# Designing a minibinder against the flagellar secretion chaperone FliS

The target is FliS from an unclassified Candidatus Riflebacteria organism.

Target sequence: MNNPYNQKAAYRKTQVETASPEALILMLYDGALRFIGQAEIAFEEKNIEQISNLLLRIQAIFAELMTALDKEKGGEIAVNLERLYVFFLEKLGDANIKKDVAPLLEIKPLIQNLRNTWEMAMQRHQNSAPAAPPRPRLNVAV

Starting binder: MESKKEKKERKKEQLERLEELYELAEEEAGDIGDEDMERFLEKLKAFIKSIKKFAEDSDDDEIFEILYFAAEQMLETLIEQLRKKRR

A model of the two together, with the target as the first chain:
């Protein structure tokens, strides 16, 4: 008996065993911000190969975030959030083609704002359905 | 303890704030001719419109607050960036 919403959760099993969908998205945003910081350093060092590699990895993270959007459930909000992600992909491409850090610096704080939004969503899920005290012992027993 | 009427009025004020911030950001982008920011603002306008529709169609005030926070913070960040580009 396959339950579609349980199967989607199972596909993200490694990252969701103790975390909400917002936590998985947060991990992707944190990874993107980490690579952005490394790319800023690569720009300062004029390391062209590293710039390209890091910008492509950041783009791959946003492609993953776009795939993770549930357009059936999220409707127009999910569609319009995807359009914002496309803008980020375009600016990352501009930074790579021109070897210019400015487009990256413009989107960095916007990406940080979205990451903070997903952090709020994760905190709401923690507060609205808090685990009973026995859940902290799950790590010990398992 | 916030009543249902008070929550509805607060949402209205929050949506009005988003519109005010958007108009300011659009003016700032137009003043310096930042076409990339104007294009991003068009996408953000569509996002804000979908937040307004969500507020009309749903009673989930906690999700609305998250969406409002996202839009407000992005608009304030863009305004700050645009003002730094002034010469």

All structures and binding effects described here are computed; none has been measured.

## Around the target's Ile77, Lys91 and Met120

The first variant is Asp36→Pro + Met37→Arg + Phe69→Gln. In binder helix 2, Asp36 forms a salt bridge with target Lys91, while Met37 has no steady partner. Phe69, in helix 3, rests on target Asn116, Thr117 and Met120. The combination is expected to hurt. No reliable bound arrangement emerges, so blame cannot be assigned.

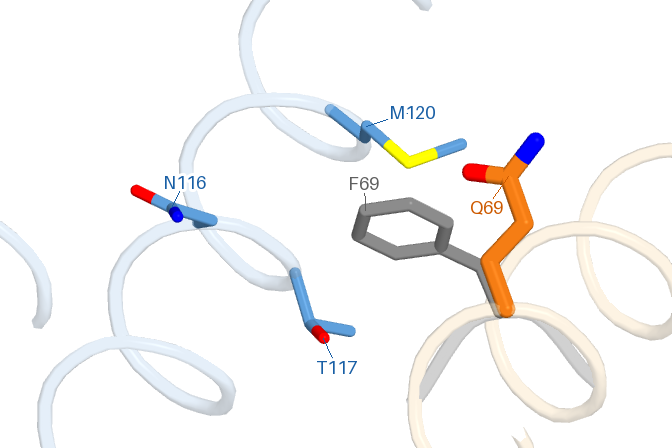
Phe69→Gln, overlaid on the earlier design's pose, near target Asn116, Thr117 and Met120 (old side chain gray, new orange, target residues blue). These views use one predicted model apiece and draw its polar contacts as dashes; only those that persist from model to model count as bonds in the text.

In Phe54→Leu + Lys85→Phe, the original Phe54 touches target Ile77, and Lys85 pairs with target Glu106. This too should hurt, by prediction. The binder's placement is again uncertain, though losing a charge pair may contribute.

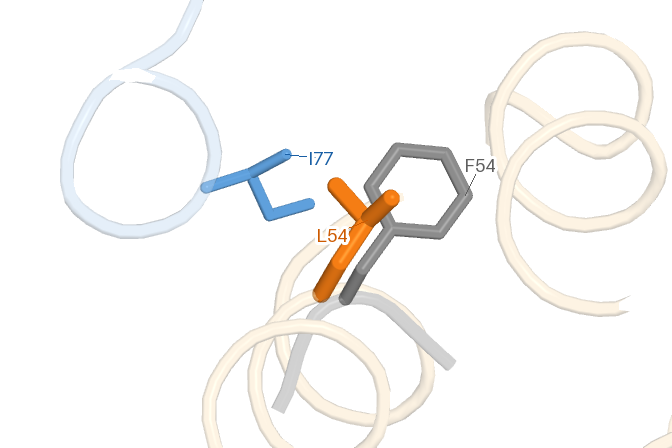
Phe54→Leu beside target Ile77.

Ser3→Thr + Leu67→Pro alters a loop residue with no steady target contact and a helix 3 leucine lying against target Ile77. It is expected to help greatly and becomes the working design. Pro67 keeps the Ile77 contact, binder Lys53 gains a salt bridge to target Glu76, and Phe69 leaves target Asn116. Proline usually disrupts helices, and these contacts neither explain so large a gain nor show which change causes it.

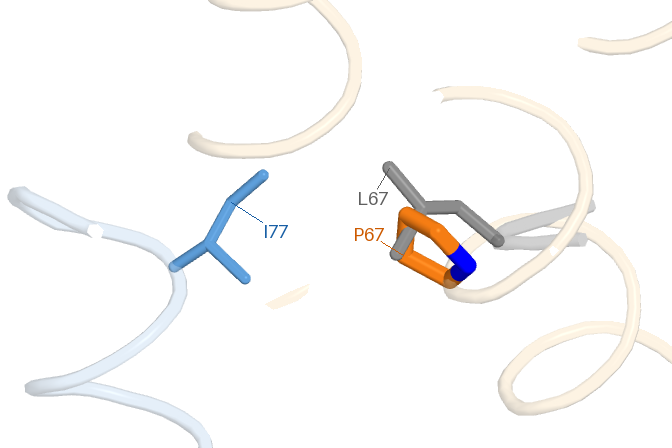
Leu67→Pro beside target Ile77.

## Binder positions 81 and 47

Gln81→Met replaces a helix 3 residue that hydrogen-bonds to the backbone of target Glu106. Here it is expected to hurt badly. Methionine lies against target Glu106 and Pro109 but cannot donate that bond, which may matter in this setting.

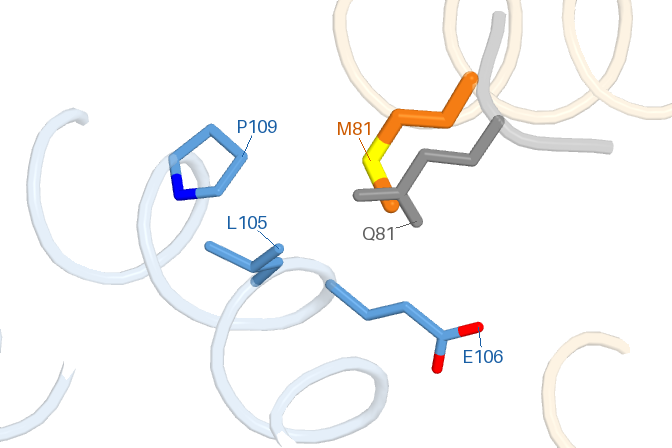
Gln81→Met with target Leu105, Glu106 and Pro109.

Phe47→Tyr adds a hydroxyl to a helix 2 ring nestled against target Asn80, Leu81 and Leu84. Little difference is expected, and the working design stands. Tyrosine keeps all three contacts and reaches target Ile77, suggesting that either ring suits this largely hydrophobic patch.

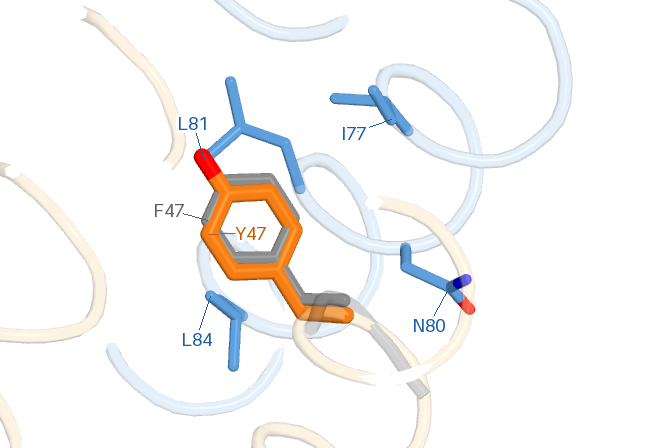
Phe47→Tyr with target Ile77, Asn80, Leu81 and Leu84.

Phe47→Tyr + Gln81→Met alters both that ring and the hydrogen bond to target Glu106. Together they are expected to hurt. Tyr47 sits as it did alone, and Met81 touches only Glu106. The single variants point to methionine as the likelier cause.

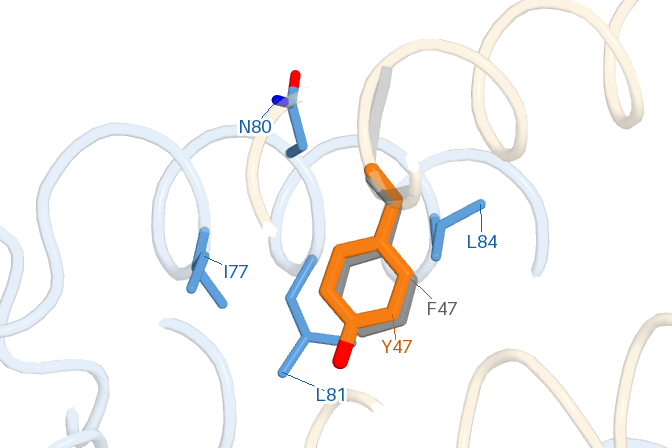
Phe47→Tyr, in the paired variant, with target Ile77, Asn80, Leu81 and Leu84.

## The hydrophobic middle and its charged borders

Lys53→His + Phe69→Leu replaces the salt bridge to target Glu76 and the ring on target Met120. The prediction is that this hurts considerably. His53 hydrogen-bonds to Glu76, and Leu69 still meets Met120. A mostly uncharged histidine and a smaller hydrophobic group could each be a weaker partner.

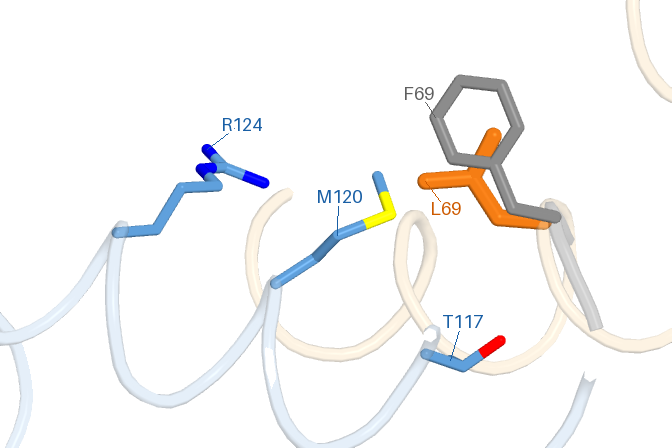
Phe69→Leu with target Thr117, Met120 and Arg124.

Next comes Asp36→Ser + Phe47→Tyr + Asp57→Glu. Asp36 pairs with target Lys91 but also lies near the like-charged target Asp94. Phe47 occupies its patch at target Leu84, and Asp57 has no steady contact. The trio is expected to help and is carried forward. Ser36 hydrogen-bonds to Lys91, Tyr47 keeps the ring's contacts, Glu57 stays free, and binder Met37 now meets target Glu106. Relief of repulsion from Asp94 is plausible, although no variant tests serine alone.

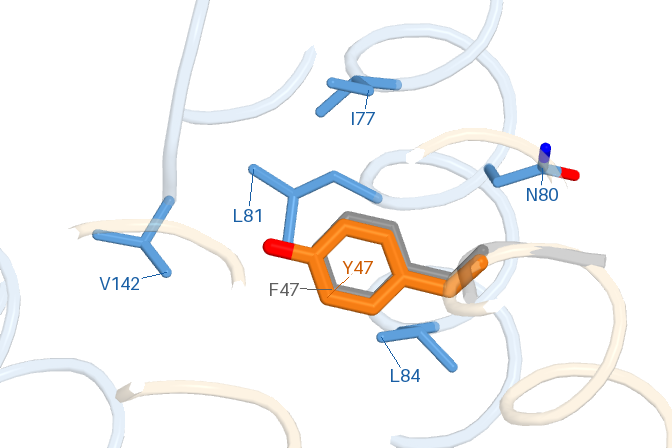
Phe47→Tyr with target Ile77, Asn80, Leu81, Leu84 and Val142.

Met74→Ile concerns a helix 3 side chain that touches target Leu84, Leu110 and Leu114. This is expected to hurt severely. Isoleucine retains only Leu114, probably because its shorter, β-branched shape cannot reach as far.

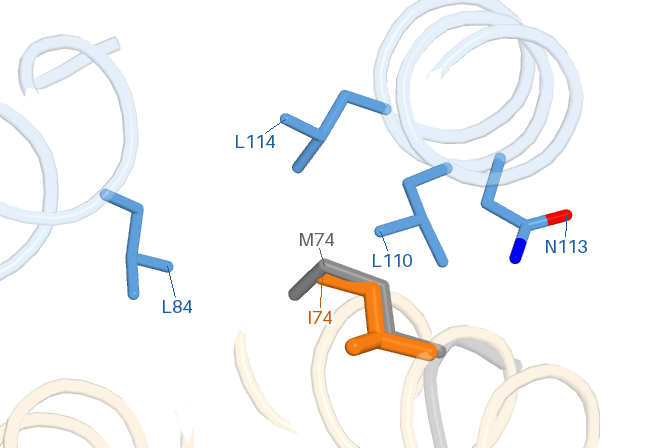
Met74→Ile with target Leu84, Leu110, Asn113 and Leu114.

Before Arg39→Ala + Phe69→Leu, Arg39 in helix 2 pairs with target Glu90, and Phe69 covers target Thr117 and Met120. The pair is predicted to hurt. Ala39 has no steady partner, and Leu69 only grazes target Thr117 and Arg124. New contacts from binder Ser36, Phe40 and Tyr47 apparently cannot offset the lost salt bridge and ring.

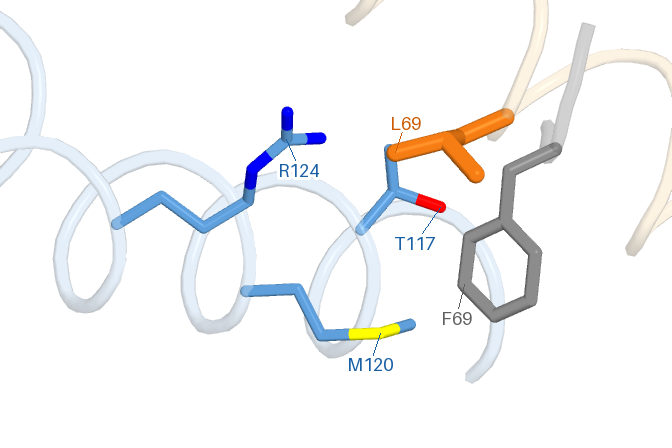
Phe69→Leu with target Thr117, Met120 and Arg124.

Tyr47→Phe + Phe54→Leu + Gln81→Ser involves the ring at target Asn80, Leu81 and Leu84, the ring at target Ile77, and the hydrogen bond to target Glu106. The expected effect is neutral, so it is not adopted. Phe47 meets Ile77 and Asn80, Leu54 just brushes Ile77, and Ser81 has no steady contact, while binder Phe40 gains target Phe88. Neither Phe54 nor Gln81 seems indispensable here.

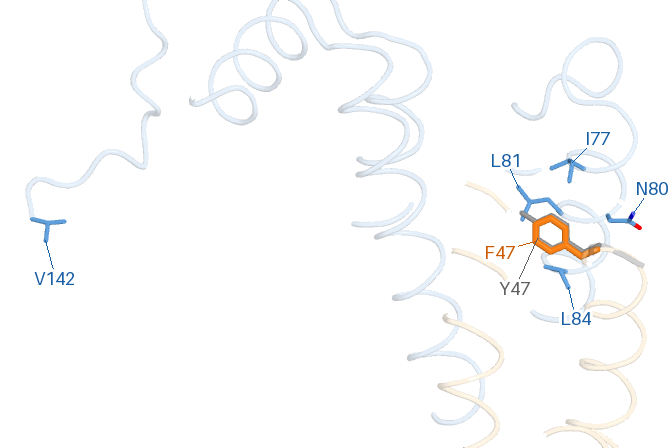
Tyr47→Phe with target Ile77, Asn80, Leu81, Leu84 and Val142.

In Leu44→Ile + Ala70→Val, the helix 2 leucine only skims target Leu84, while the helix 3 alanine sits against target Thr117. This variant is expected to hurt a great deal. Ile44 still skims Leu84, but Val70 meets target Leu114 instead, and binder Phe69 and Gln73 lose their packing on target Thr117 and Asn113, respectively. Valine may crowd a tight spot, though it is not tested alone.

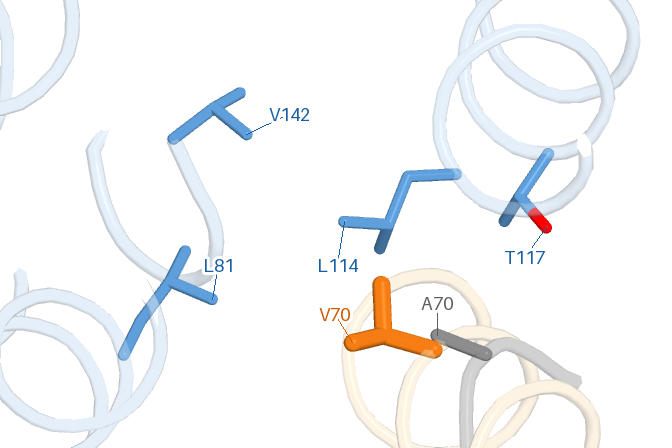
Ala70→Val with target Leu81, Leu114, Thr117 and Val142.

Tyr47→Phe + Met74→Gln changes the ring at target Asn80, Leu81 and Leu84 and the methionine among target Leu84, Leu110 and Leu114. Predicted binding barely moves, and the working design stays. Phe47 keeps its patch and adds target Ile77. Gln74 touches Leu110 and Leu114 and hydrogen-bonds to the Leu110 backbone and target Asn113. Set beside isoleucine, this suggests that reach matters more than hydrophobicity alone.

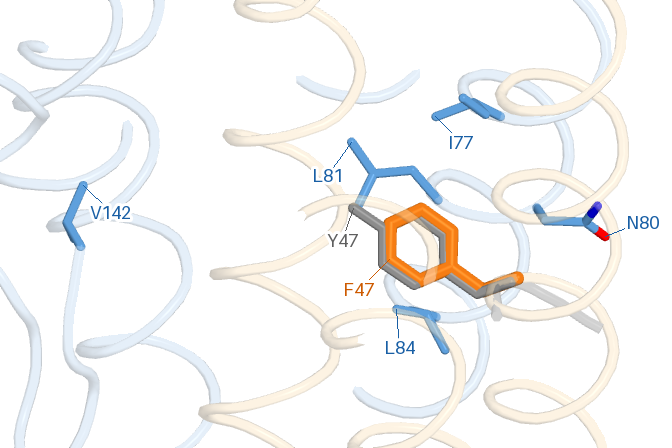
Tyr47→Phe with target Ile77, Asn80, Leu81, Leu84 and Val142.

## Near the target's Phe87, Glu106 and Arg124

Lys43→Leu swaps a helix 2 residue lying on target Phe87. No real change is expected, and it is set aside. Leucine keeps Phe87 and adds target Leu84, and binder Ile66 gains target Trp118. However, binder Met37 leaves target Glu106, and Phe69 and Ala70 leave target Thr117, so gains and losses may cancel.

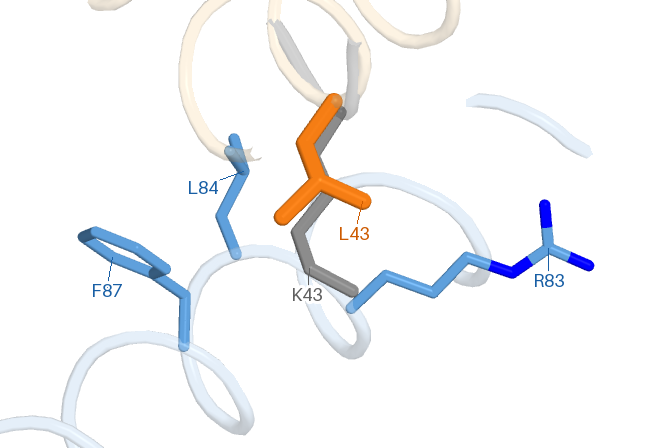
Lys43→Leu with target Arg83, Leu84 and Phe87.

Gln81→Met returns, again replacing the hydrogen bond to the target's Glu106 backbone. This time it is expected to help, and it joins the working design. Met81 lies against Glu106, and binder Phe40 gains target Phe88. The background now includes Ser36, Tyr47 and Glu57, with Met37 also touching Glu106, which may make methionine more welcome. The contacts do not fully explain the reversal.

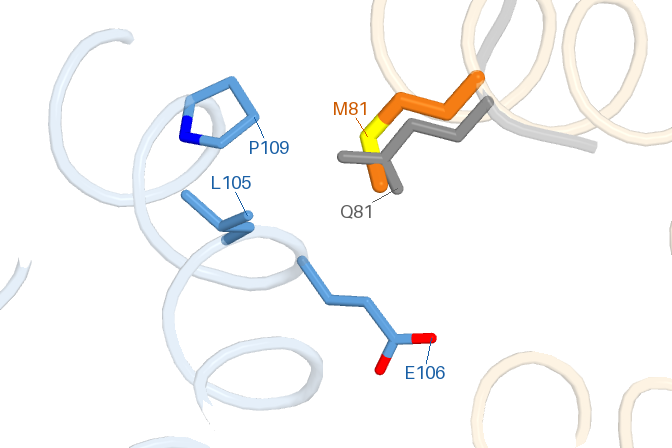
Gln81→Met with target Leu105, Glu106 and Pro109.

Phe69→Lys replaces the ring on target Thr117 and Met120. The substitution is expected to hurt. Lysine keeps only Met120, and its flexible chain probably covers this surface less well. Glutamine and leucine here also appeared in poorer variants, but only lysine is tested alone.

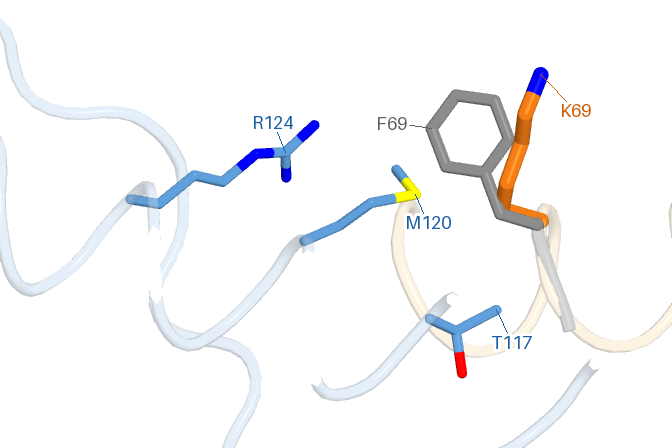
Phe69→Lys with target Thr117, Met120 and Arg124.

Lys43→Leu + Ile66→Thr alters the lysine on target Phe87 and a helix 3 isoleucine touching target Ala121. Expected to help, the pair is adopted. Leu43 stays on Phe87, while Thr66 meets target Thr117, Ala141 and Val142 and hydrogen-bonds to target Arg124. Binder Gln73 also gains a backbone hydrogen bond with target Asn113. Leu43 was neutral earlier, so threonine's mix of hydroxyl and methyl groups is the likelier contributor, though the background has since changed.

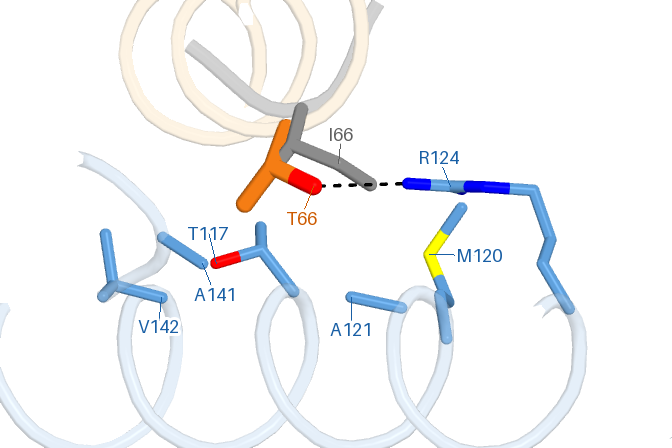
Ile66→Thr with target Thr117, Met120, Ala121, Arg124, Ala141 and Val142.

## What FliS wants from a binder

That last variant is the best overall, with a confidently modelled interface and predicted binding far better than the start. It carries Ser3→Thr + Asp36→Ser + Lys43→Leu + Phe47→Tyr + Asp57→Glu + Ile66→Thr + Leu67→Pro + Gln81→Met.

Final binder: METKKEKKERKKEQLERLEELYELAEEEAGDIGDESMERFLELLKAYIKSIKKFAEESDDDEIFETPYFAAEQMLETLIEMLRKKRR

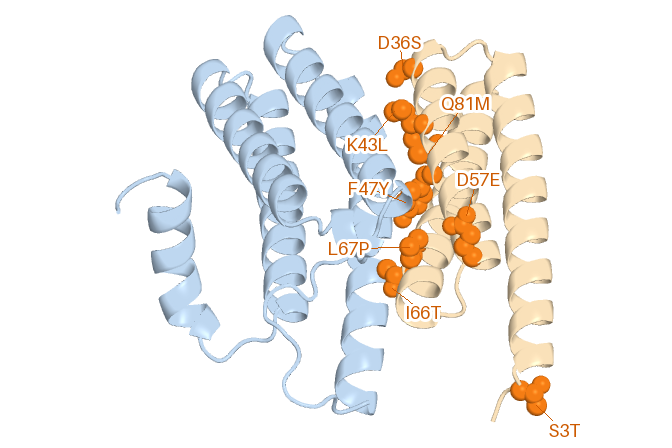
The final complex, with the target pale blue, the binder pale orange and side chains that differ from the start as orange spheres.

The predictions favor two helices covering the target's hydrophobic surface at Ile77, Leu84, Phe87, Leu110 and Leu114. Binder Phe40 and Leu78 contribute throughout, untested. Position 47 accepts either phenylalanine or tyrosine, and 74 suits a long side chain unbranched near the backbone, such as methionine or glutamine. Phenylalanine is preferred at 69, against target Met120, and position 70 probably needs to stay small.

At the borders, the favored design keeps binder Arg39, Lys53 and Lys85 opposite target Glu90, Glu76 and Glu106, with small polar residues at 36 and 66. These preferences, like Pro67, rest on combined changes, and Met81 is favored only in the later background. The predictions argue against isoleucine at 74 and replacing the ring at 69, and more tentatively against enlarging Ala70 or removing those three positive charges.